Engineer: The surface this nanobody covers is a face of beta sheet, with nearby loops and the edge of a helix, on an HPr family phosphocarrier protein from Enterocloster.

The target sequence is MLMRQVDLKAMAVRPISISYLIQTANQFDCDIYMMSSRESANVKNYDEMKKVSMNMSPLVFYFKGSDEEEAGERIQRIFTLS

The starting nanobody is QVQLQESGGGLVQPGGSLRLSCAASGLTFSSNVMGWFRQAPGKEREFVAMILWAFGVTDYADSVKGRFTISRDNGKNTVYLQMDSLKPEDTAVYYCAAPTNPNGRYDVKENYDSWGQGTQVTVSS

Folding the sequences together gives this model.
Amino acid sequence: MLMRQVDLKAMAVRPISISYLIQTANQFDCDIYMMSSRESANVKNYDEMKKVSMNMSPLVFYFKGSDEEEAGERIQRIFTLS
Amino acid sequence: QVQLQESGGGLVQPGGSLRLSCAASGLTFSSNVMGWFRQAPGKEREFVAMILWAFGVTDYADSVKGRFTISRDNGKNTVYLQMDSLKPEDTAVYYCAAPTNPNGRYDVKENYDSWGQGTQVTVSS
């Protein structure tokens, strides 16, 4: 199981659509979970994700499965500008 | 400052059961990760189990899957390791650990920076 923390306060943050995040997560077989100080969701579950605020920092992602390393790298890049 | 104390170790026959407890203090928020590791004589400390509290997600070393169950008590800062069908190979000092490195794997001891003192489990006829 892999954890990736995204610190939105330390970064210039581009707008991230919840639909794009879900679509990206669905490219991987592993389970993907997201947590903030207020909310938690299965990233592949649209009904859970539509209730999540993307402006909370930090966001923590958890990955469990055979492709967790690739998923972790891809998800973290969504929030990285450059 | 996080403080961890294990208990519940002892001597048990093969096929027996033990339940370990880890009492945590100094946790200031929803710590979402707690882990169990073990160290046999002459071996490196190895991963046993972890729990991700907020999602009820657990993970186990292959050598203990189906025999060990990690859980946490609601309303207490205590994590449990239920060990069933014990084998002589399970003989070790068992440690609980937290918190986790914010970027890394939970089955790697280097990503844990708070450790208990350990409790001895001996499985012998």
């Amino acid at each position: 199981m892999l954890m990736r923390q995204v610190d939105l306060k330390a970064m210039a943050v581009r707008p991230i659509s919840i639909s794009y995040l879900i679509q990206t997560a669905n490219q991987f077989d592993c389970d993907i979970y997201m947590m903030s100080s207020r909310e938690s969701a299965n990233v592949k579950n649209y009904d859970e994700m539509k209730k999540v605020s993307m402006n909370m920092s930090p966001l923590v992602f958890y990955f469990k499965g055979s492709d967790e390393e690739e998923a972790g790298e891809r998800i973290q890049r969504i929030f990285t500008l450059s | 400052q996080v403080q961890l104390q294990e208990s519940g170790g002892g001597l048990v026959q093969p096929g027996g059961s033990l339940r370990l407890s880890c009492a945590a203090s100094g946790l200031t928020f929803s710590s979402n990760v707690m882990g169990w590791f073990r160290q046999a004589p002459g071996k490196e400390r190895e991963f046993v189990a972890m729990i991700l509290w907020a999602f009820g997600v657990t993970d186990y070393a292959d050598s203990v899957k189906g025999r060990f169950t990690i859980s946490r008590d609601n309303g207490k800062n205590t994590v449990y390791l239920q060990m069933d069908s014990l084998k002589p190979e399970d003989t070790a000092v068992y440690y609980c650990a937290a918190p986790t490195n914010p970027n890394g794997r939970y089955d790697v001891k280097e990503n844990y920076d708070s450790w208990g003192q350990g409790t001895q489990v001996t499985v012998s006829s």

What is the evidence here?

Analyst: Every complex is a predicted structure, and every effect on binding is computed from it, not measured. Numbering runs sequentially along each chain, with no antibody scheme. Swaps are always in the binder, and each step is compared with the best design so far.

Engineer: The first step combines A54F and F55I in CDR2 with N103Q and Y106F in CDR3. On the target, Ala54 touches Met35, while Phe55 covers Tyr33, Met35, Ser40 and Ala41. Asn103 hydrogen-bonds to the target's Gln5 backbone, and Tyr106 meets Met1, Met3 and Tyr62.

Analyst: Predicted binding is unchanged, so the starting design stays. Ile55 keeps only the target's Tyr33 and Gln103 loses the hydrogen bond, but the binder's Asn32 and Asp59 gain hydrogen bonds. Losses and gains may cancel.

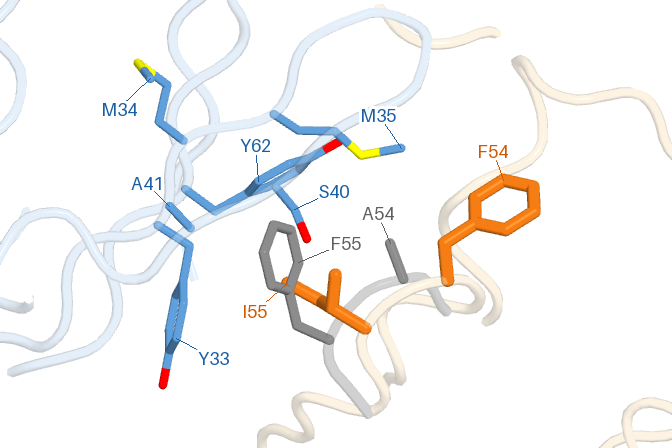
F55I and A54F near the target's Tyr33 and Met35, with old side chains gray, new ones orange and target residues blue. Here and below, any dashes link polar atoms that lie close in one sampled model; the description keeps to bonds found in a majority of the models.

Engineer: What about L52G, A54P, N101D and Y106H? Leu52 rests against the target's Tyr62 and Asn101 grazes its Met3, while Ala54 and Tyr106 sit as before.

Analyst: This variant is predicted to bind worse and is dropped. It has no reliable pose to inspect. Glycine and proline could disturb CDR2, but no single swap can be blamed.

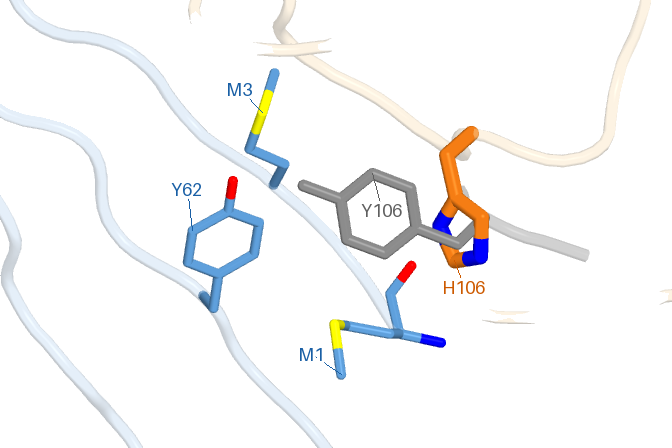
Y106H beside the target's Met1, Met3 and Tyr62.

Engineer: And D59I alone? Asp59, in CDR2, only brushes the target's Met1 and Lys64.

Analyst: Predicted affinity increases greatly, making this the best design so far. Ile59 and the binder's Val57 both settle against the target's Lys64, and Asn103 moves its hydrogen bond to the target's Arg4. Lysine's long hydrocarbon stem can suit a nonpolar neighbour, though the gain may come from the wider rearrangement.

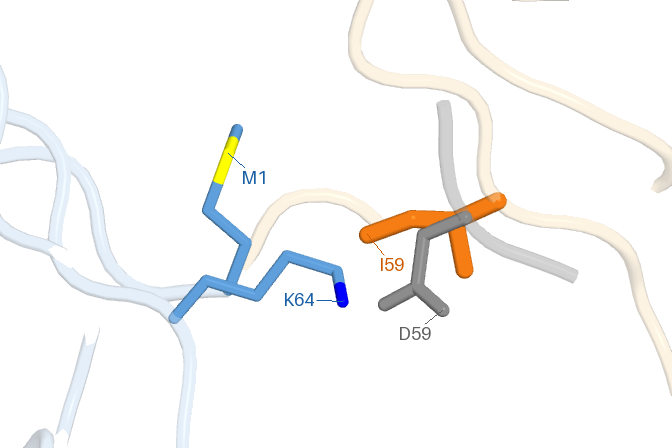
D59I with the target's Met1 and Lys64.

Engineer: Next are R105Y and Y106T in CDR3. Arg105 forms a salt bridge with the target's Glu68, and Tyr106 lies against Met1, sharing a backbone hydrogen bond with it.

Analyst: Predicted binding is improved, and both are kept. Tyr105 contacts the target's Leu2 and Glu68 and hydrogen-bonds to Glu69. Thr106 retains the backbone bond, adds another to Met1's backbone and touches Met3. The pair probably fits the start of the target chain more closely.

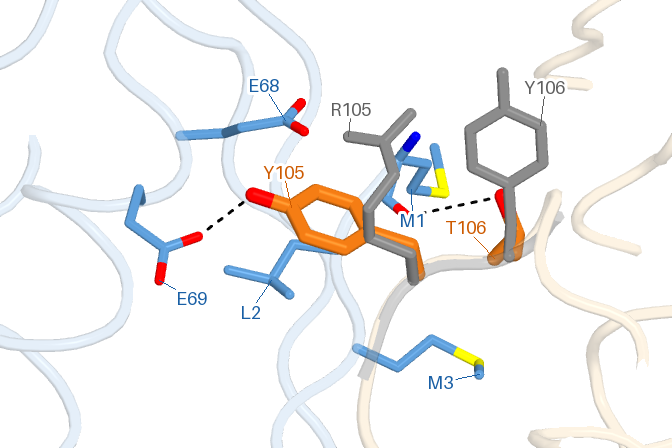
R105Y and Y106T among the target's Met1, Leu2, Met3, Glu68 and Glu69.

Engineer: Y105F removes the hydroxyl from the tyrosine bonded to the target's Glu69. Does that matter?

Analyst: The swap is predicted to be tolerated, with no gain, so tyrosine stays. Phe105 still lies against the target's Leu2 and Glu69, suggesting that the ring matters more than the hydrogen bond.

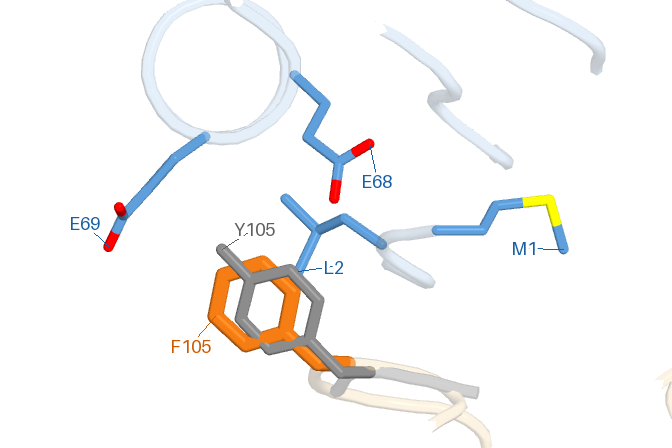
Y105F near the target's Leu2, Glu68 and Glu69.

Engineer: How about S30N with F55L? Ser30, in CDR1, skims the target's Gln5 and Tyr62, and Phe55 covers its patch around Tyr33.

Analyst: Predicted binding is reduced, and neither is kept. Asn30 finds no stable partner, Leu55 misses the target's Ala41, and other contacts lapse in CDR1 and CDR2. Leucine may cover this patch less well than a ring.

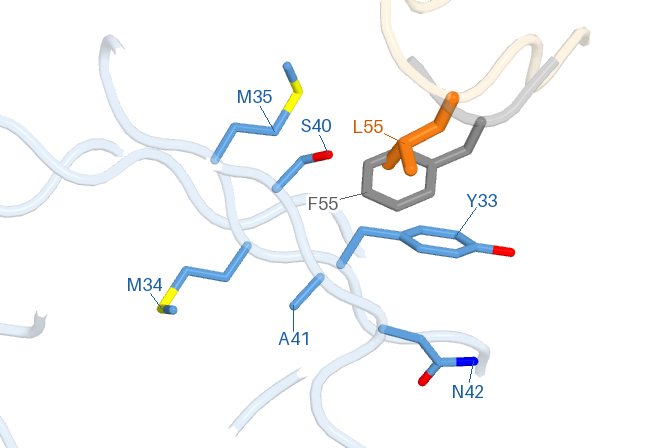
F55L facing the target's Tyr33, Met35, Ser40 and Ala41.

Engineer: Now F55L comes with V57I, I59V and Y105D. Val57 and Ile59 both touch the target's Met1 and Lys64, with Val57 also reaching Tyr33. Phe55 and Tyr105 sit as before.

Analyst: The set is predicted to be damaging and is discarded. Leu55 holds only the target's Tyr33, and contact with Lys64 fades at 57 and 59. Asp105 puts a negative charge near the target's Glu68, so repulsion plausibly contributes.

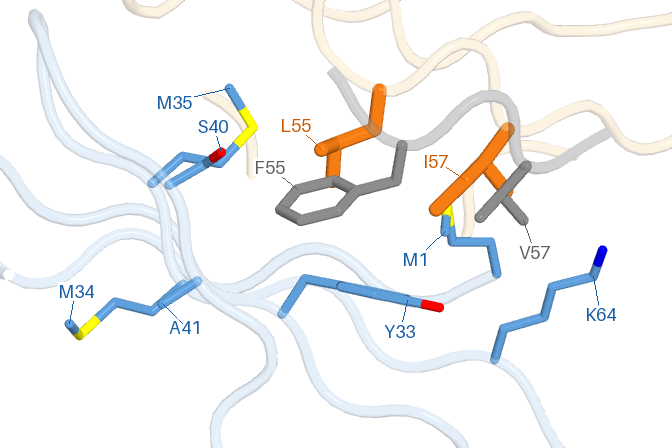
F55L and V57I with the target's Met1, Tyr33, Met35 and Lys64.

Engineer: What does I59D do? It restores aspartate where isoleucine meets the target's Met1 and Lys64.

Analyst: Predicted affinity is about the same, and Ile59 stays. Asp59 hardly reaches the target's Met1, while the binder's Asn101 gains a hydrogen bond to Gln5. Despite its earlier benefit, isoleucine seems dispensable with the altered CDR3.

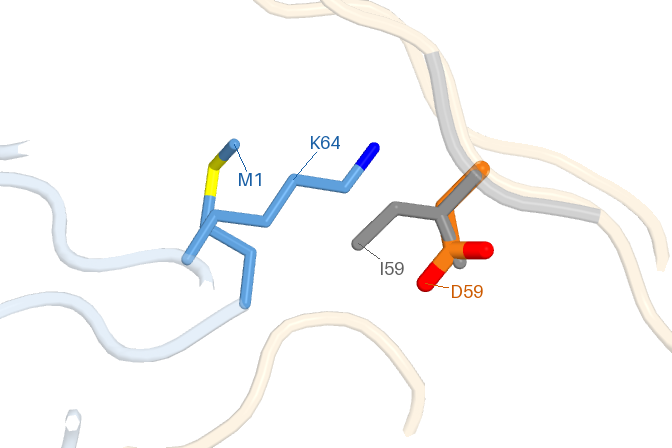
I59D beside the target's Met1 and Lys64.

Engineer: L52V shortens a CDR2 side chain that touches the target's Met1, Tyr33 and Tyr62. What follows?

Analyst: Predicted affinity decreases, so leucine remains. Val52 no longer reaches the target's Tyr33, and the binder's Val57 loses Lys64. Valine is probably too short to fill the space between these side chains.

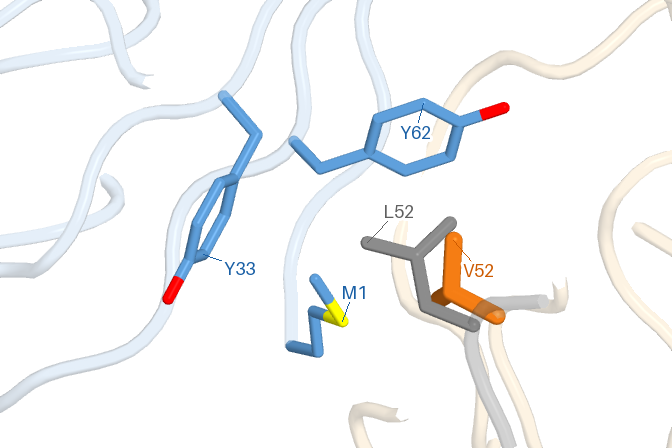
L52V among the target's Met1, Tyr33 and Tyr62.

Engineer: Take Y105L and N111Y, both in CDR3. Tyr105 contacts the target's Leu2, Glu68 and Glu69, and Asn111 just grazes Met3.

Analyst: The pair is predicted to bind far worse and is dropped. No dependable pose emerges. Losing the ring at 105 or adding bulk at 111 could be responsible.

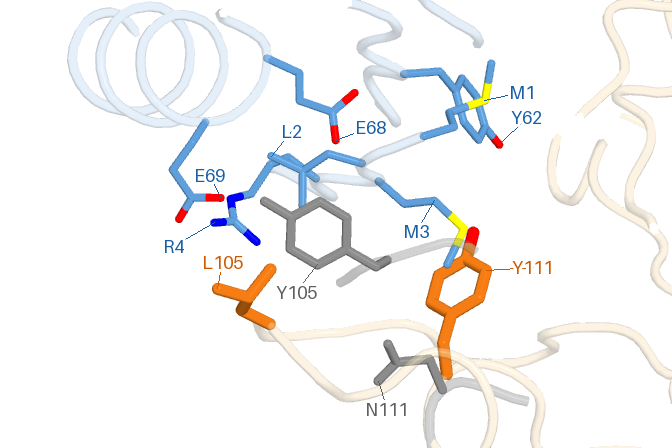
Y105L and N111Y laid onto the earlier design's pose, with the target's Leu2, Met3, Glu68 and Glu69.

Engineer: What of S30P, F55W, P99V and N103D? Ser30 and Phe55 sit as before. In CDR3, Pro99 touches the target's Met3 and Asn103 hydrogen-bonds to its Arg4.

Analyst: Together they are predicted to be advantageous, giving the best design so far. Trp55 spans the target's Tyr33, Ser40, Ala41 and Tyr62, and Asp103 forms a salt bridge with Arg4. Val99 keeps the Met3 contact, while Pro30 stays peripheral. The broader ring and matched charge are plausible contributors, but neither is isolated.

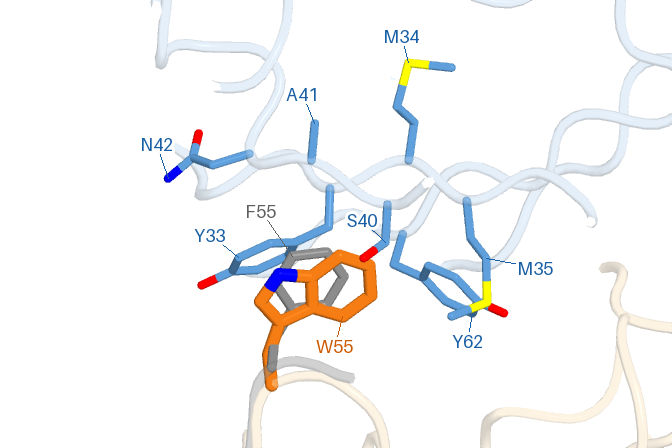
F55W with the target's Tyr33, Ser40, Ala41 and Tyr62.

Engineer: Then come L52Y and V57E. Leu52 touches the target's Met1 and Tyr62, and Val57 its Met1, Tyr33 and Lys64.

Analyst: Predicted binding is sharply reduced, and both are rejected. Glu57 makes a salt bridge with the target's Lys64 but gives up valine's nonpolar contacts. Tyr52 keeps leucine's partners, yet the binder's Asn32 and Trp55 lose Tyr62, perhaps through crowding. A new salt bridge does not guarantee a gain.

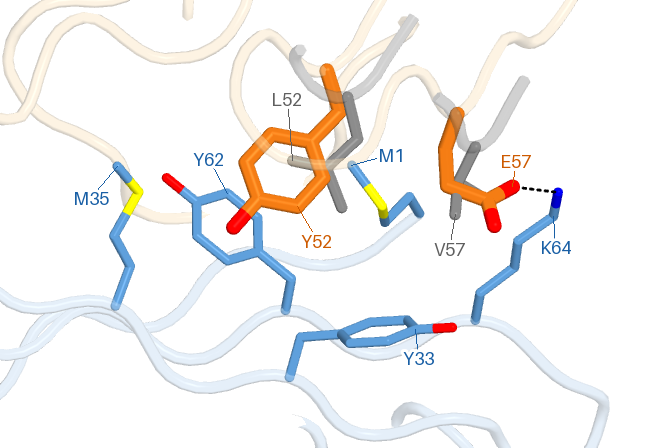
L52Y and V57E near the target's Met1, Tyr33, Tyr62 and Lys64.

Engineer: And I59Q, G104M and T106M? Ile59 meets the target's Met1 and Lys64. Gly104 and Thr106 make backbone hydrogen bonds with its Met3 and Met1, respectively.

Analyst: Predicted affinity falls steeply, so none is kept. The model gives no trustworthy pose. Long side chains might obstruct the close backbone pairing, though the contacts cannot confirm that.

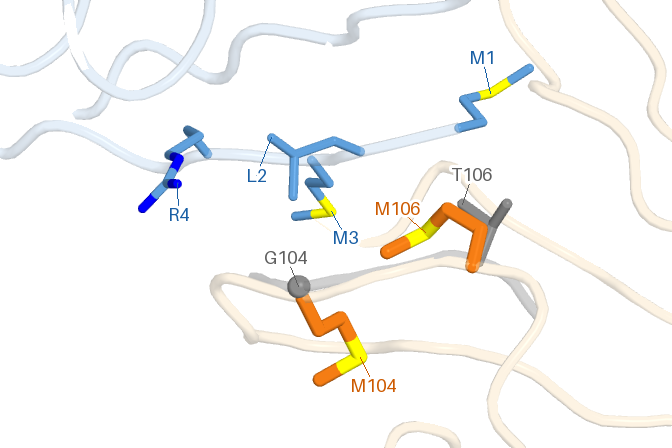
T106M and G104M along the target's Met1, Leu2, Met3 and Arg4.

Engineer: W53R changes a CDR2 tryptophan with no lasting target contact. Any effect?

Analyst: Predicted binding is unchanged, and the swap is not adopted here. Arg53 finds no partner either, which probably explains the indifference.

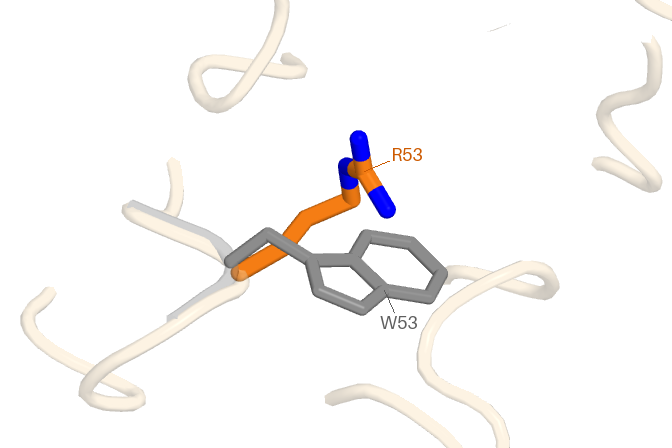
W53R, with no target residue close enough to be drawn.

Engineer: Consider F29V, W55I and D103W. Phe29, in CDR1, touches the target's Met35, Ser36, Ser37, Pro58 and Val60. Trp55 covers the Tyr33 patch, and Asp103 pairs with the target's Arg4.

Analyst: This combination is predicted to bind worse and is set aside. Val29 merely brushes the target's Ser37, Ile55 lacks the Ala41 and Tyr62 contacts, and Trp103 leans on Arg4 without a salt bridge. Any of these losses could matter.

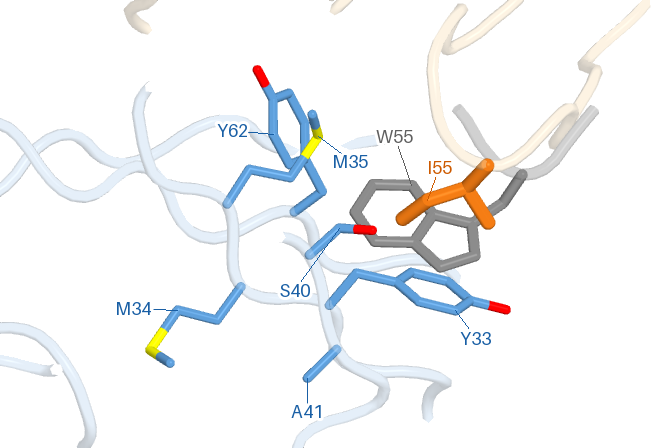
W55I facing the target's Tyr33, Met35, Ser40 and Tyr62.

Engineer: W53R returns with A54V and I59S. Trp53 has no steady partner, Ala54 skims the target's Met35, and Ile59 touches Met1 and Lys64.

Analyst: Predicted affinity increases, and all three enter the best design so far. Arg53 and Ser59 make no steady contact, and Val54 touches the target only lightly. The binder's Met50 gains the target's Met1 and Trp55 gains Met35, but other contacts disappear. These changes do not clearly explain the improvement.

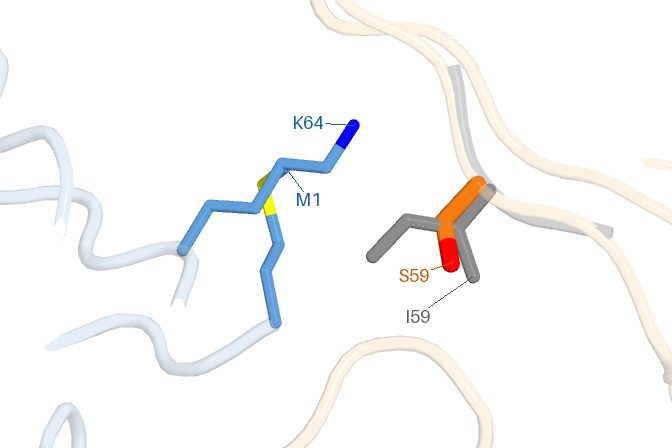
I59S beside the target's Met1 and Lys64.

Engineer: What about P30S and N101I? Pro30 grazes the target's Gln5, Val60 and Tyr62, and Asn101 hydrogen-bonds to Gln5.

Analyst: They are predicted to be damaging and are not kept. Ile101 has no polar side chain to make that bond, and the binder's Pro102 loses its backbone bond to Gln5 too. The binder's Phe29 also leaves Val60, so both loops may loosen.

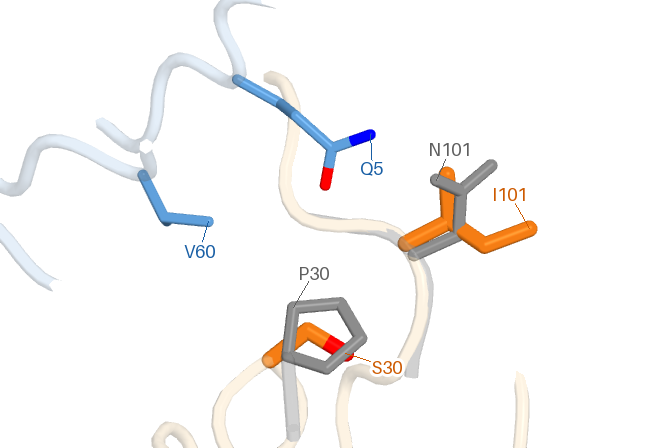
P30S and N101I with the target's Gln5 and Val60.

Engineer: V99F enlarges the side chain resting against the target's Met3. How does it fare?

Analyst: It is predicted to bind far worse, so valine stays. Phe99 still touches Met3, but the binder's Val33 loses the target's Tyr62, and Pro102 loses its bond to Gln5. The ring probably displaces neighbours in a space that accommodates proline or valine.

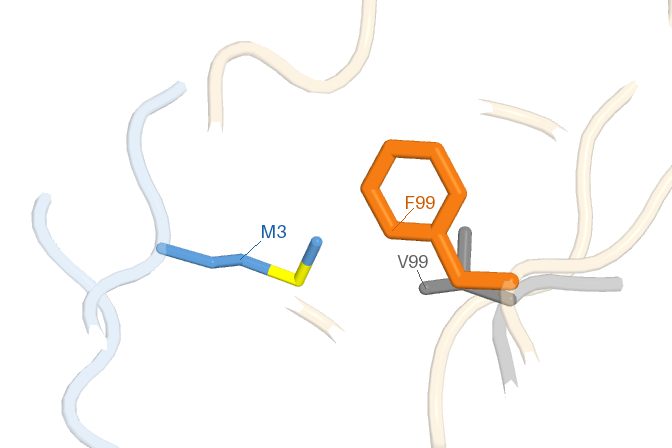
V99F next to the target's Met3.

Engineer: Which design comes out best overall?

Analyst: The one carrying S30P, W53R, A54V, F55W, D59S, P99V, N103D, R105Y and Y106T. It is predicted to bind far better than the start, with a confidently modelled interface.

Its sequence is QVQLQESGGGLVQPGGSLRLSCAASGLTFPSNVMGWFRQAPGKEREFVAMILRVWGVTSYADSVKGRFTISRDNGKNTVYLQMDSLKPEDTAVYYCAAVTNPDGYTDVKENYDSWGQGTQVTVSS

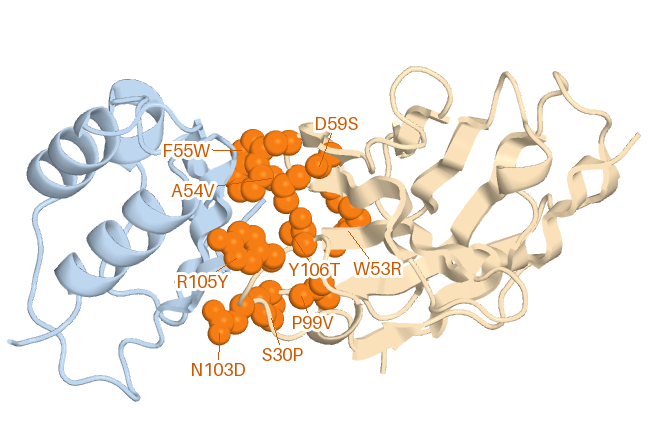
The whole final complex, with the target pale blue, the binder pale orange and side chains that differ from the start as orange spheres.

Engineer: So what does this target want from a binder?

Analyst: The predictions favor a CDR3 that lies closely along the target's first residues. Gly104 and Thr106 pair with the backbone of the target's Met3 and Met1, a compact side chain at 99 meets Met3, and an aromatic at 105 covers Leu2. Asp103 complements the target's Arg4, and Asn101 bonds to its Gln5.

Across the sheet they favor nonpolar coverage: Phe29 near the target's Met35 and Pro58, Leu52 between Met1 and Tyr62, and Val57 and a large ring at 55 against Tyr33. Binder positions 53 and 59 appear more permissive.

They disfavor bulk at 99 and shortening Leu52, each shown by a single swap. With less certainty, since the swaps come in groups, they also disfavor smaller side chains at 29 and 55, long ones at 104 and 106, an acid near the target's Glu68, and trading the nonpolar contacts at 57 for a salt bridge.